# Tuning an antibody Fv against a chemokine-like protein

The starting design is an antibody Fv that sits across a helix and the neighbouring strands of its target, a chemokine interleukin-8-like domain-containing protein from Characiphysae.

Target sequence: MYYLKWYISLYVLLQSLWCCVAVSRARVEVPILDFKLQRKNPPCVKAIIFVTAKRQYCIDPRQSWAQEKIKELVLR

Starting design: VH: QVQLKQSGAELVRPGASVKLSCKASGYTFTAFKMNWLKKRPGQGLEWIARIDPDDGETYYNENFKDKATLTAEKSSSNVYMQLSSLTSEDSAVYFCARTFVFDGLDTVIYSMVWGTGTTVTVSS VL: DIVMTQSQKFMSTSGGDRVSITCKTSQNIGRYLAWFQQKPGQSPKLLIYSASNRHTGVSDRFTGSGSGTEFIFTISYAQSEDLADYFCHQFYSVPETFGAGTKLELK

Backbone model:
């Protein structure tokens, strides 16, 4: 959950840059280094955020391949 | 490798306060929540509270809400628990534990990784 | 609060035998049940999560079963390294609660 303090204009801009507003079902084919779960908090949608060397991917949490990847990362 | 290193043993007087620390390493600190637990000899474990280090949100067991205060420091990957107004009943081993729960469609993924434990002894 | 009952405080093994530990809960917790092992002087280790799933690296000698209010943890061929305290834990609702534990001892 993002929410915010009295000096919110700068902090909200930074959090908006780090928030998934849409998700994909496509498998991430490059190595996944880490993940973060984003809960629904409009405009942010419920998402799995996979971290790779070059970018972050916003993935639909209902995808079985993504859930298996979380299991792999958490239980490693 | 995930590691939760807890601060050293504490010998304290009744009525005092103590602040216990839990240093996390080997994972993304803000991606996981942290539990604190109490273990007294001959008794089962008691869940004290949980903190989300990302936003500082906390949930306390009603039995501990006037005893324990949890904070997190992102810059150092530390979680702290302050215990106040100590009595002999507070003598115990205290654990921090990284917790993760994901309730998927057909599975519930769960993990808990425990710290090294800190013994607190309250003596007169 | 959800009460977690492990009726056996102690269990003995001669080695090589099958050991089963029961955990009963005061209300239905679905599959939100975990089993931990704690050896003397060590922190607990997660063995089984979500009633029946083995954690990574856990021997297939350890199994979990059950749902709702009754759960069973089984060691299929007990070995000397399995001498430890075993306890169940519910993560269904706060406050999270734990069984009092079952100590597996050498006969």
């Amino acid at each position: 959950m993002y929410y915010l303090k009295w000096y919110i204009s700068l902090y909200v801009l930074l959090q908006s840059l780090w928030c998934c507003v849409a998700v994909s079902r496509a498998r991430v084919e490059v190595p996944i280094l880490d993940f973060k779960l984003q809960r629904k908090n409009p405009p942010c949608v419920k998402a799995i955020i996979f971290v790779t060397a070059k970018r972050q991917y916003c993935i639909d949490p209902r995808q079985s391949w993504a859930q298996e990847k979380i299991k792999e990362l958490v239980l490693r | 490798q995930v590691q939760l290193k807890q601060s050293g043993a504490e010998l304290v007087r009744p009525g005092a306060s103590v602040k216990l620390s839990c240093k996390a390493s080997g994972y993304t600190f803000t991606a996981f929540k942290m539990n604190w637990l109490k273990k007294r000899p001959g008794q089962g474990l008691e869940w004290i509270a949980r903190i989300d280090p990302d936003d500082g949100e906390t949930y306390y067991n009603e039995n501990f809400k006037d005893k324990a205060t949890l904070t997190a420091e992102k810059s150092s990957s530390n979680v702290y628990m302050q215990l106040s107004s100590l009595t002999s009943e507070d003598s115990a081993v205290y654990f921090c534990a990284r917790t993760f729960v994901f309730d998927g469609l057909d599975t519930v993924i769960y993990s808990m990784v425990w710290g090294t434990g800190t013994t607190v002894t309250v003596s007169s | 609060d959800i009460v977690m009952t492990q009726s056996q405080k102690f269990m003995s093994t001669s080695g090589g035998d099958r050991v089963s530990i029961t955990c009963k809960t005061s209300q239905n917790i679905g599959r939100y049940l975990a089993w931990f092992q704690q050896k003397p002087g060590q922190s607990p280790k997660l063995l089984i999560y979500s009633a029946s799933n083995r954690h990574t690296g856990v021997s297939d000698r350890f199994t979990g079963s059950g749902s709702g209010t009754e759960f069973i943890f089984t060691i299929s061929y007990a070995q000397s390294e399995d001498l430890a305290d075993y306890f169940c834990h519910q993560f269904y609702s706060v406050p999270e609660t734990f069984g009092a534990g079952t100590k597996l001892e050498l006969k």

Every structure and binding outcome here is a computational estimate, and none has been measured. Numbering is sequential along each chain, and binder residues are marked VH or VL.

In CDR-H3, VH Phe100, Phe102 and Ile109 cover a largely hydrophobic surface formed by target Phe35, Leu37, Gln67, Ile70, Lys71 and Val74. On one side, VH Thr28 hydrogen-bonds to target Asp34, while acidic CDR-H2 residues pair with target Lys36 and Arg39. On the other, VL Tyr49, His55 and Thr56 gather around target Leu75. This design is the first baseline, and mutations are carried forward only when a round improves on the baseline.

## Round 1: VH T99S + VH S111K

VH Thr99 has no steady target contact, and VH Ser111 grazes target Val74 and Leu75. Were the binder to carry T99S + S111K, how would it fare?

Likely worse than the baseline. The variant cannot be placed reliably. Lysine may be too long and charged for that hydrophobic spot, but either mutation could be responsible.

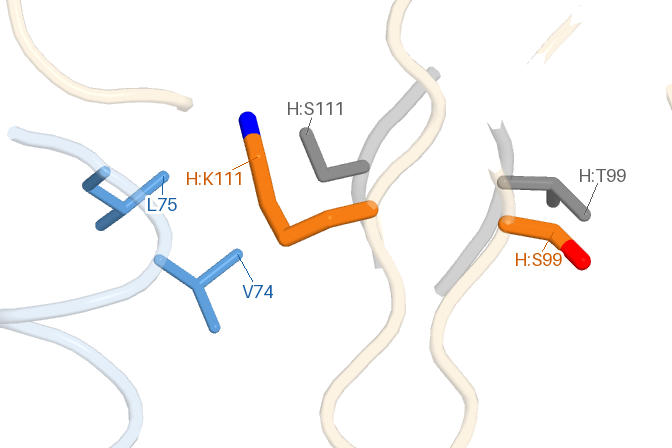
VH T99S + VH S111K with target Val74 and Leu75, showing old side chains in gray, new ones in orange and target residues in blue. Throughout, dashed lines are the polar contacts of just the one model drawn; a bond that most other predictions lack is treated as absent in the text.

## Round 2: VH F100M

VH Phe100 rests against target Phe35, Leu37, Ile70 and Val74. Is F100M an improvement or a regression?

A predicted regression, with no dependable model of the complex. Methionine is also nonpolar, so hydrophobicity alone seems insufficient here, and shape or flexibility may matter.

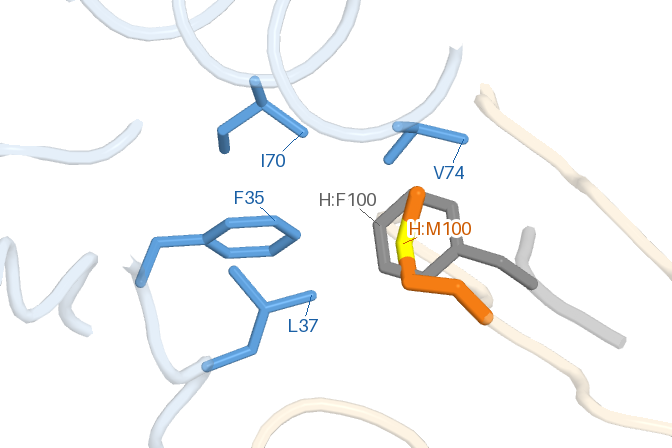
VH F100M with target Phe35, Leu37, Ile70 and Val74.

## Round 3: VH F100N + VH G104K

VH Phe100 covers that same patch, while VH Gly104 just reaches target Gln67. Would F100N + G104K leave binding unaffected?

Yes, predicted binding is essentially unaffected, although the binder shifts. VH Asn100 keeps only target Val74, VH Lys104 meets Leu37, VH Phe102 picks up Phe35 and Val74, and VH Arg98 bonds to the Arg76 backbone. VH Thr28 and Phe32 lose their contacts. The rearrangement may compensate for the missing ring.

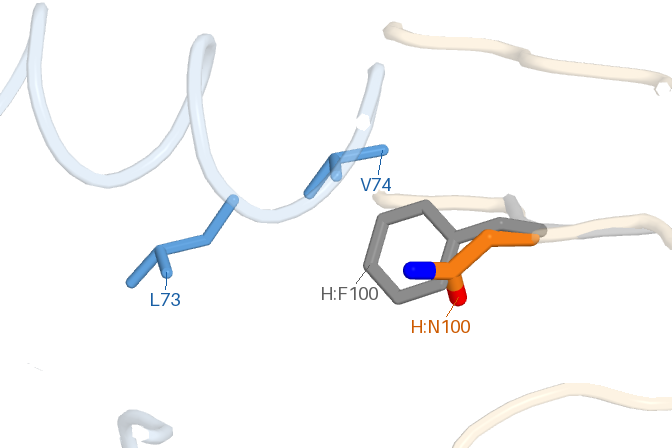
VH F100N with target Leu73 and Val74, the old binder laid onto the new pose.

## Round 4: VH A31N + VL H55R

VH Ala31 brushes target Phe35, and VL His55 lies against target Leu75. How would a binder carrying A31N + H55R fare?

Likely better, and it becomes the baseline. VH Asn31 hydrogen-bonds to the backbone of target Phe35 and leans on Lys36, while VL Arg55 only skims target Leu75 and Arg76. VH Leu105 gains target Arg62, and VL Thr56 loses its bond to the Leu75 backbone. An amide pairing with exposed strand backbone is a plausible benefit, but neither mutation is tested alone.

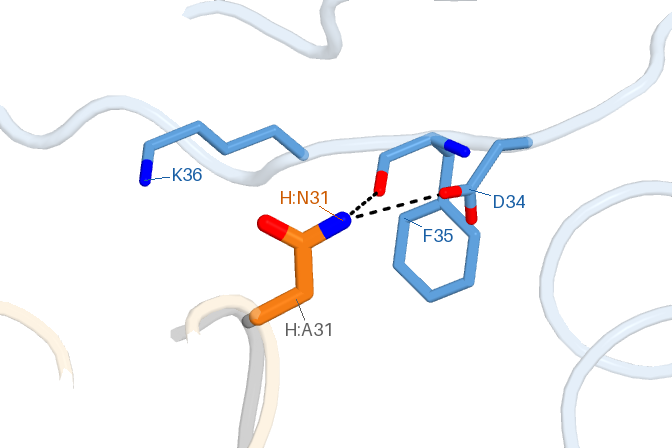
VH A31N with target Asp34, Phe35 and Lys36.

## Round 5: VH I109Y

VH Ile109 sits against Lys71 on the target helix. Is I109Y a step forward or back?

A large step back in predicted binding, and no trustworthy pose emerges. The space beside the helix may not accommodate a bulky aromatic ring.

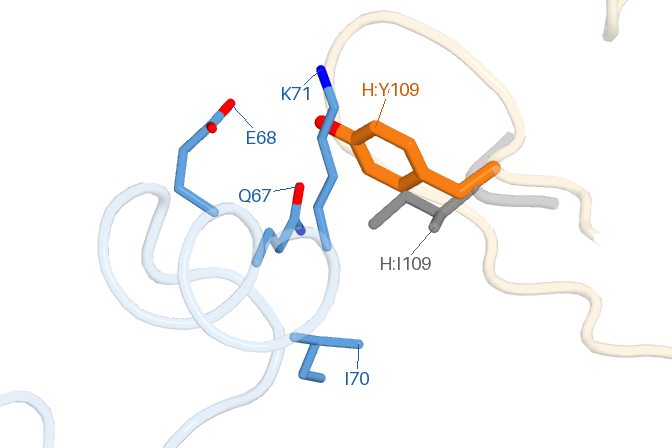
VH I109Y with target Gln67, Glu68, Ile70 and Lys71.

## Round 6: VH F102R + VH S111Y

VH Phe102 contacts target Leu37 and Gln67, and VH Ser111 lightly touches target Val74 and Leu75. Is it true that F102R + S111Y would leave binding unchanged?

No, binding is predicted to drop sharply, and the placement becomes uncertain. A charge near target Leu37 or crowding at the helix end could each contribute.

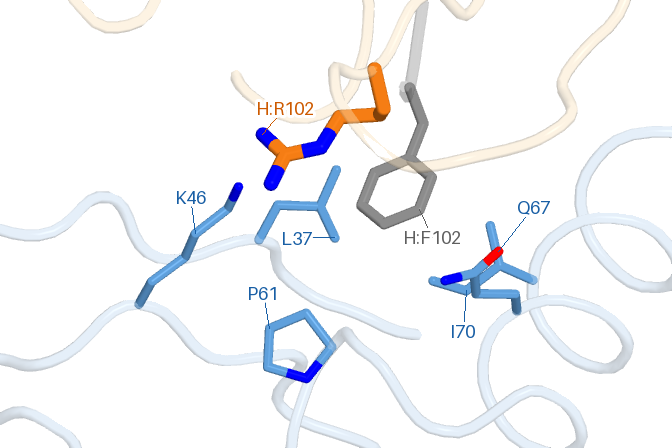
VH F102R with target Leu37, Lys46, Pro61, Gln67 and Ile70.

## Round 7: VH I109L

VH Ile109 contacts target Lys71, and leucine is its isomer. How would I109L compare with the baseline?

Likely worse. VH Leu109 touches both target Ile70 and Lys71, but VH Leu105 loses its packing against target Gln67. Moving the side chain's branch point may disturb the loop, so an added local contact need not help.

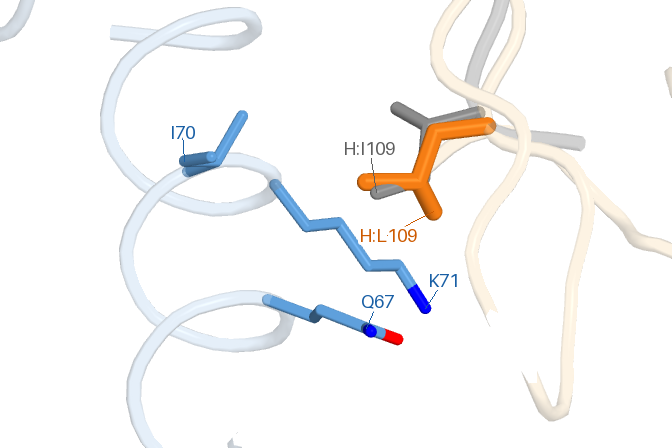
VH I109L with target Gln67, Ile70 and Lys71.

## Round 8: VH G104Q

VH Gly104 has no side chain and makes only glancing contact with target Gln67. Is G104Q an improvement or a regression?

A predicted improvement, and it joins the baseline. VH Gln104 hydrogen-bonds to target Lys46 and lies against Pro61 and Arg62. The VH Asp103 backbone also bonds to Lys46, and VH Phe102 gains target Ile48 and Pro61, while VH Leu105 lets go of Gln67. The long, neutral amide appears to anchor CDR-H3 to the target's loops.

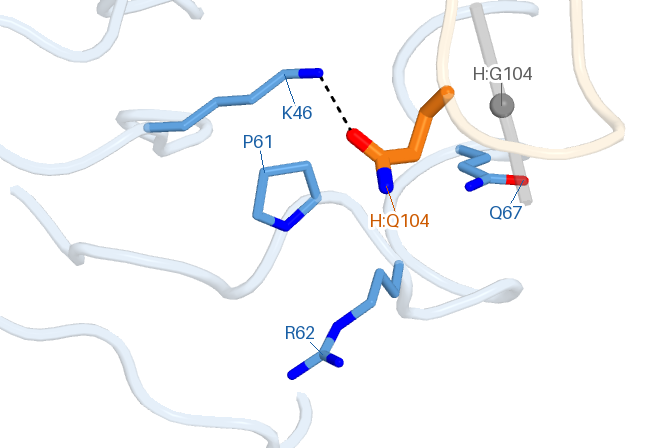
VH G104Q with target Lys46, Pro61, Arg62 and Gln67.

## Round 9: VH Q104F + VH I109L

VH Gln104 engages target Lys46, Pro61 and Arg62, and VH Ile109 now meets target Ile70 and Lys71. Would Q104F + I109L leave binding as it is?

No, computed binding falls steeply. VH Phe104 keeps the same neighbours but loses the hydrogen bond, and VH Leu109 hardly reaches the helix. The salt bridge from VH Asp54 to target Lys36 also goes, although VH Arg98 gains a bond to the Val74 backbone. I109L was unfavourable on the earlier baseline, and losing the amide may add to that cost.

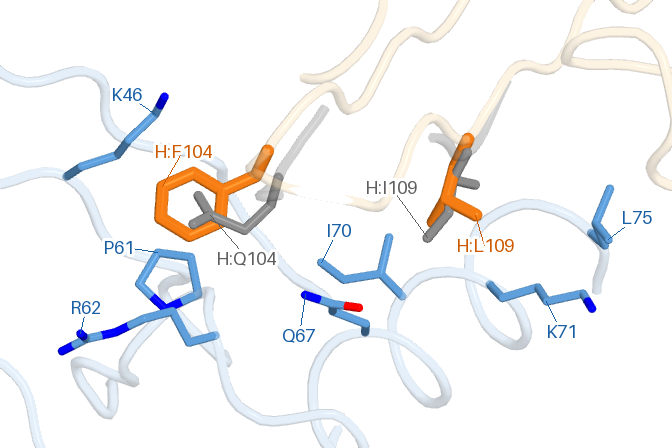
VH Q104F + VH I109L with target Lys46, Pro61, Arg62, Ile70 and Lys71.

## Round 10: VH I109V + VL Y49N

VH Ile109 presses on target Ile70 and Lys71, and the framework residue VL Tyr49 on target Leu75. Were the binder to carry I109V + Y49N, how would it fare?

Likely far worse, with no reliable pose to inspect. Both side chains shrink, which may loosen packing at two places along the helix, but their effects cannot be separated.

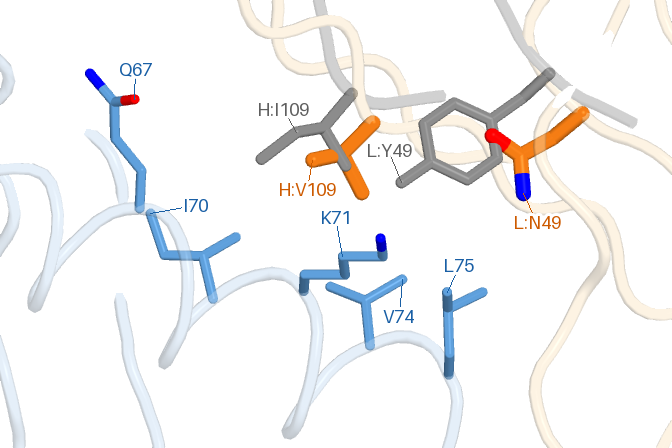
VH I109V + VL Y49N with target Gln67, Ile70, Lys71, Val74 and Leu75.

## Round 11: VH N31D + VL T56L

VH Asn31 bonds to the target Phe35 backbone and touches Lys36, while VL Thr56 now rests on target Arg76. Is N31D + T56L a gain or a loss?

A predicted loss. VH Asp31 forms a salt bridge with target Lys36 but sits near the equally negative Asp34 and lacks the backbone bond. VL Leu56 only grazes target Lys71, Glu72 and Leu75. Repulsion and the lost bond may outweigh the salt bridge, though this pair alone cannot assign the cause.

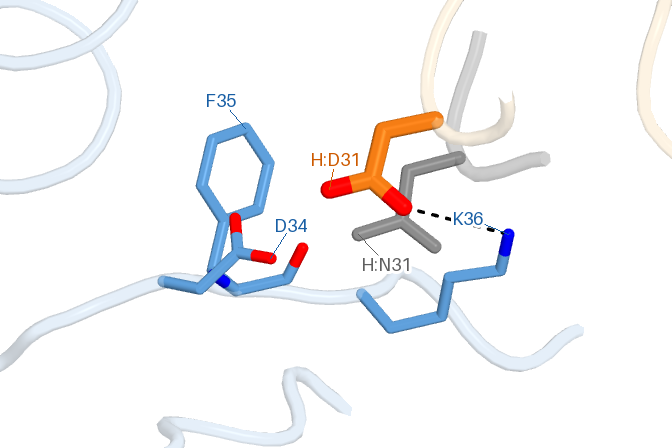
VH N31D with target Asp34, Phe35 and Lys36.

## Round 12: VH F100Y + VL Y49E

VH Phe100 covers target Phe35, Leu37, Ile70 and Val74, and VL Tyr49 meets target Leu75. Would binding be indifferent to F100Y + Y49E?

No, it is expected to drop greatly, and the complex cannot be modelled with confidence. The pair brings a hydroxyl and a charge to hydrophobic surfaces, and burying either could be costly.

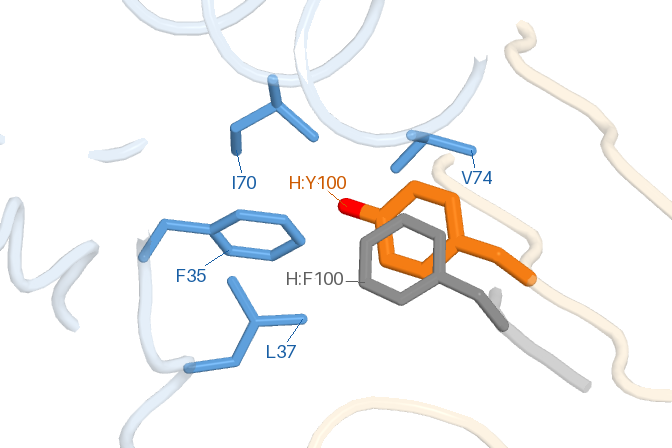
VH F100Y with target Phe35, Leu37, Ile70 and Val74.

## Round 13: VL T56L

VL Thr56 lies against target Arg76. How would the binder fare with T56L alone?

Likely on par with the baseline, so the mutation is not kept. VL Leu56 contacts both target Leu75 and Arg76 without evident benefit. This points to VH N31D as the probable liability in round 11.

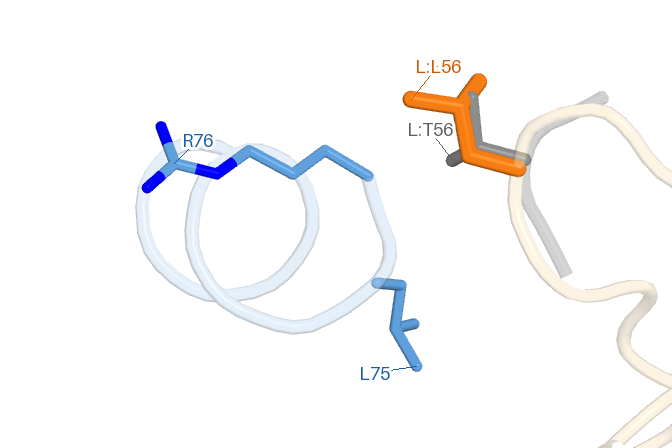
VL T56L with target Leu75 and Arg76.

## Round 14: VH T28R + VH F102R

VH Thr28 hydrogen-bonds to target Asp34, and VH Phe102 nestles among target Leu37, Ile48, Pro61, Gln67 and Ile70. Is T28R + F102R an improvement or a regression?

A computed regression. VH Arg28 makes a salt bridge with target Asp34 and bonds to the Phe35 backbone, but approaches the positive Lys36. VH Asp54 loses its bridge to Lys36, while VH Asp55 gains one to target Arg39. VH Arg102 bonds to target Gln67 and keeps Ile70, yet gives up Leu37, Ile48 and Pro61. The new polar contacts probably fail to repay the lost packing and the charge conflict.

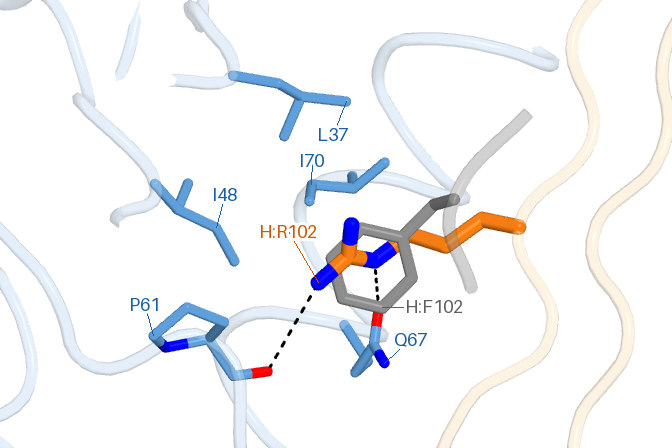
VH F102R with target Leu37, Ile48, Pro61, Gln67 and Ile70.

## Round 15: VL Y49F

VL Tyr49 leans on target Leu75. Is it true that Y49F, which removes the hydroxyl, would leave binding unaffected?

Yes, essentially unaffected in the prediction, and the baseline stays. VL Phe49 still meets Leu75, though VH Leu105 loses target Arg62. The hydroxyl appears dispensable.

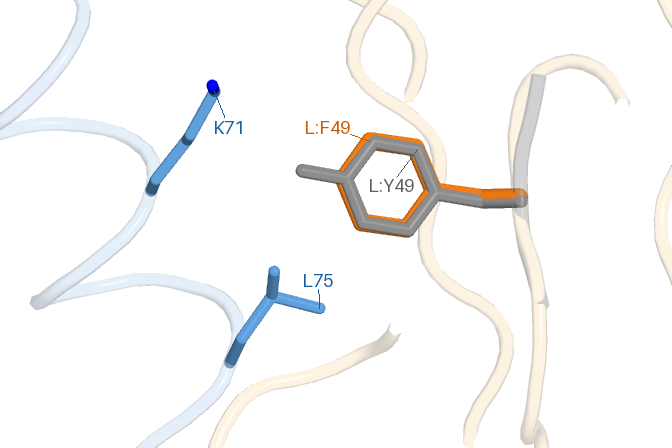
VL Y49F with target Lys71 and Leu75.

## Round 16: VH F100I + VL T56L

VH Phe100 spans target Phe35, Leu37, Ile70 and Val74, and VL Thr56 touches target Arg76. How would F100I + T56L fare against the baseline?

Likely better, and both mutations are carried forward. VH Ile100 contacts just target Phe35 and Leu37, and VL Leu56 settles on Leu75. VH Arg98 bonds to the target Val74 backbone, VH Ser111 packs against Val74, and VH Ile109 gains Gln67. Meanwhile, VH Phe32 leaves Val74 and VL Tyr49 leaves Leu75.

Since T56L alone is neutral, the gain probably comes from F100I or from the combination. A compact, branched side chain may let its neighbours fit the helix more closely.

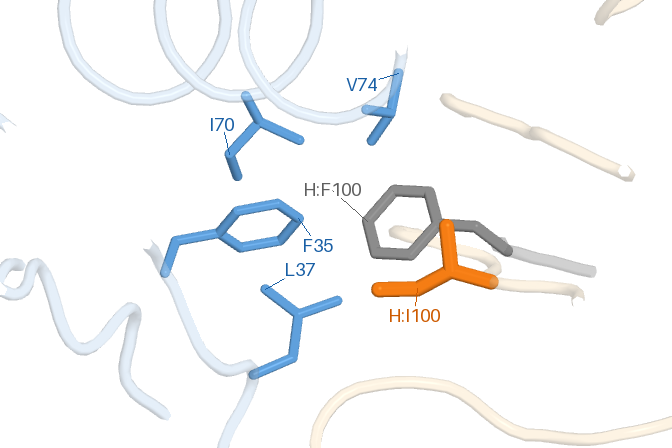
VH F100I with target Phe35, Leu37, Ile70 and Val74.

## Round 17: VH K33D

VH Lys33 makes no lasting contact with the target. Is the charge reversal K33D an improvement or a regression?

Neither; it is predicted to perform on par and is not kept. VH Asp33 also lacks a steady partner, which probably explains why its charge matters little.

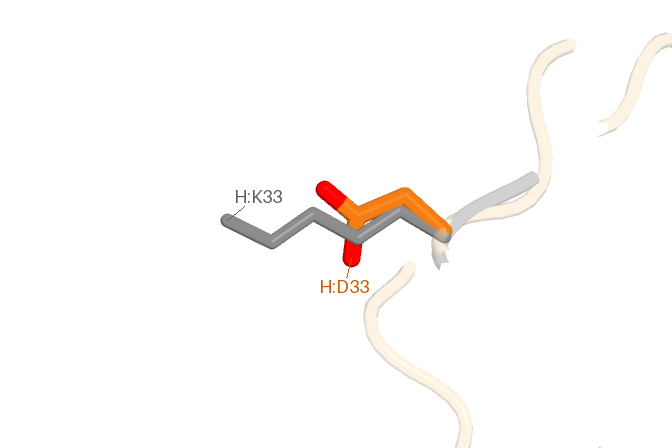
VH K33D, with no target residue close enough to be drawn.

## Round 18: VH D54Y

VH Asp54 forms a salt bridge with target Lys36. Would D54Y leave binding unchanged?

No, predicted binding drops sharply, and no convincing pose remains. Tyrosine removes the complementary charge and adds bulk, and either change could disrupt this edge of the interface.

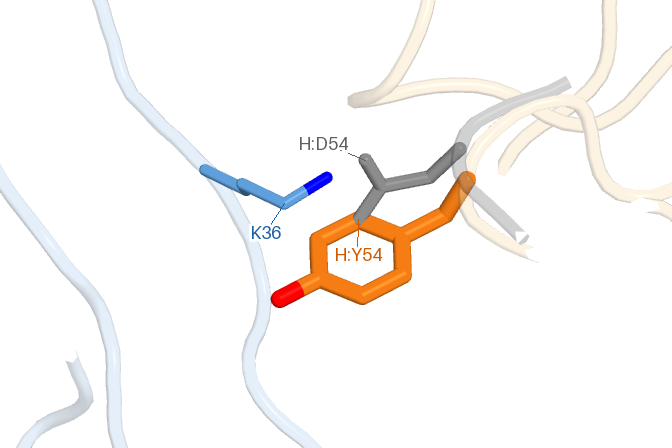
VH D54Y with target Lys36, the variant laid onto the earlier design's pose.

## The resulting design

The best design overall is the one from round 16, carrying VH A31N + VH F100I + VH G104Q + VL H55R + VL T56L. It is predicted to bind far better than the starting design, and its interface is modelled with moderate confidence.

Final design: VH: QVQLKQSGAELVRPGASVKLSCKASGYTFTNFKMNWLKKRPGQGLEWIARIDPDDGETYYNENFKDKATLTAEKSSSNVYMQLSSLTSEDSAVYFCARTIVFDQLDTVIYSMVWGTGTTVTVSS VL: DIVMTQSQKFMSTSGGDRVSITCKTSQNIGRYLAWFQQKPGQSPKLLIYSASNRRLGVSDRFTGSGSGTEFIFTISYAQSEDLADYFCHQFYSVPETFGAGTKLELK

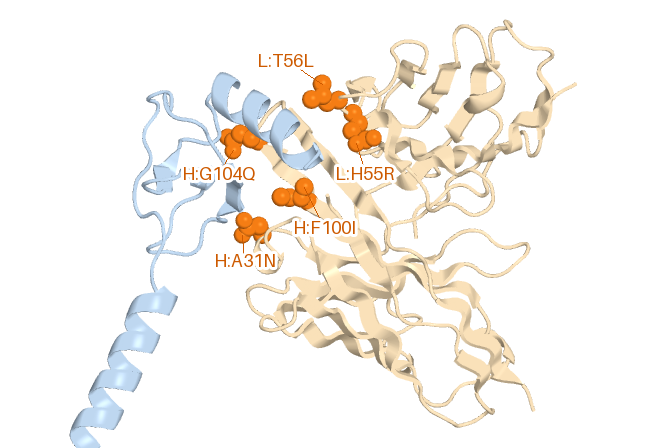
The whole final complex, with the target pale blue, the binder pale orange and the side chains that differ from the start as orange spheres.

## What this target wants from a binder

The predictions favor a hydrophobic CDR-H3 core with particular shapes: isoleucine at VH 100 against target Phe35 and Leu37, phenylalanine at VH 102 among target Leu37, Ile48, Pro61 and Ile70, and isoleucine at VH 109 along the helix.

Around that core, they favor polar side chains with specific partners. VH Gln104 bonds to target Lys46, VH Asp54 pairs with target Lys36, and the neutral VH Asn31, introduced together with VL Arg55, bonds to the target Phe35 backbone. The VL edge near target Leu75 seems more tolerant, accepting tyrosine or phenylalanine at VL 49 and threonine or leucine at VL 56.

The predictions argue against methionine at VH 100, leucine or tyrosine at VH 109, and tyrosine at VH 54. Less certainly, because the evidence comes from paired mutations, they also discourage arginine at VH 102, aspartate at VH 31, phenylalanine at VH 104, large side chains at VH 111, and small polar or acidic ones at VL 49. Extra contacts alone do not promise better predicted binding, so weigh each new one against what the rest of the interface gives up.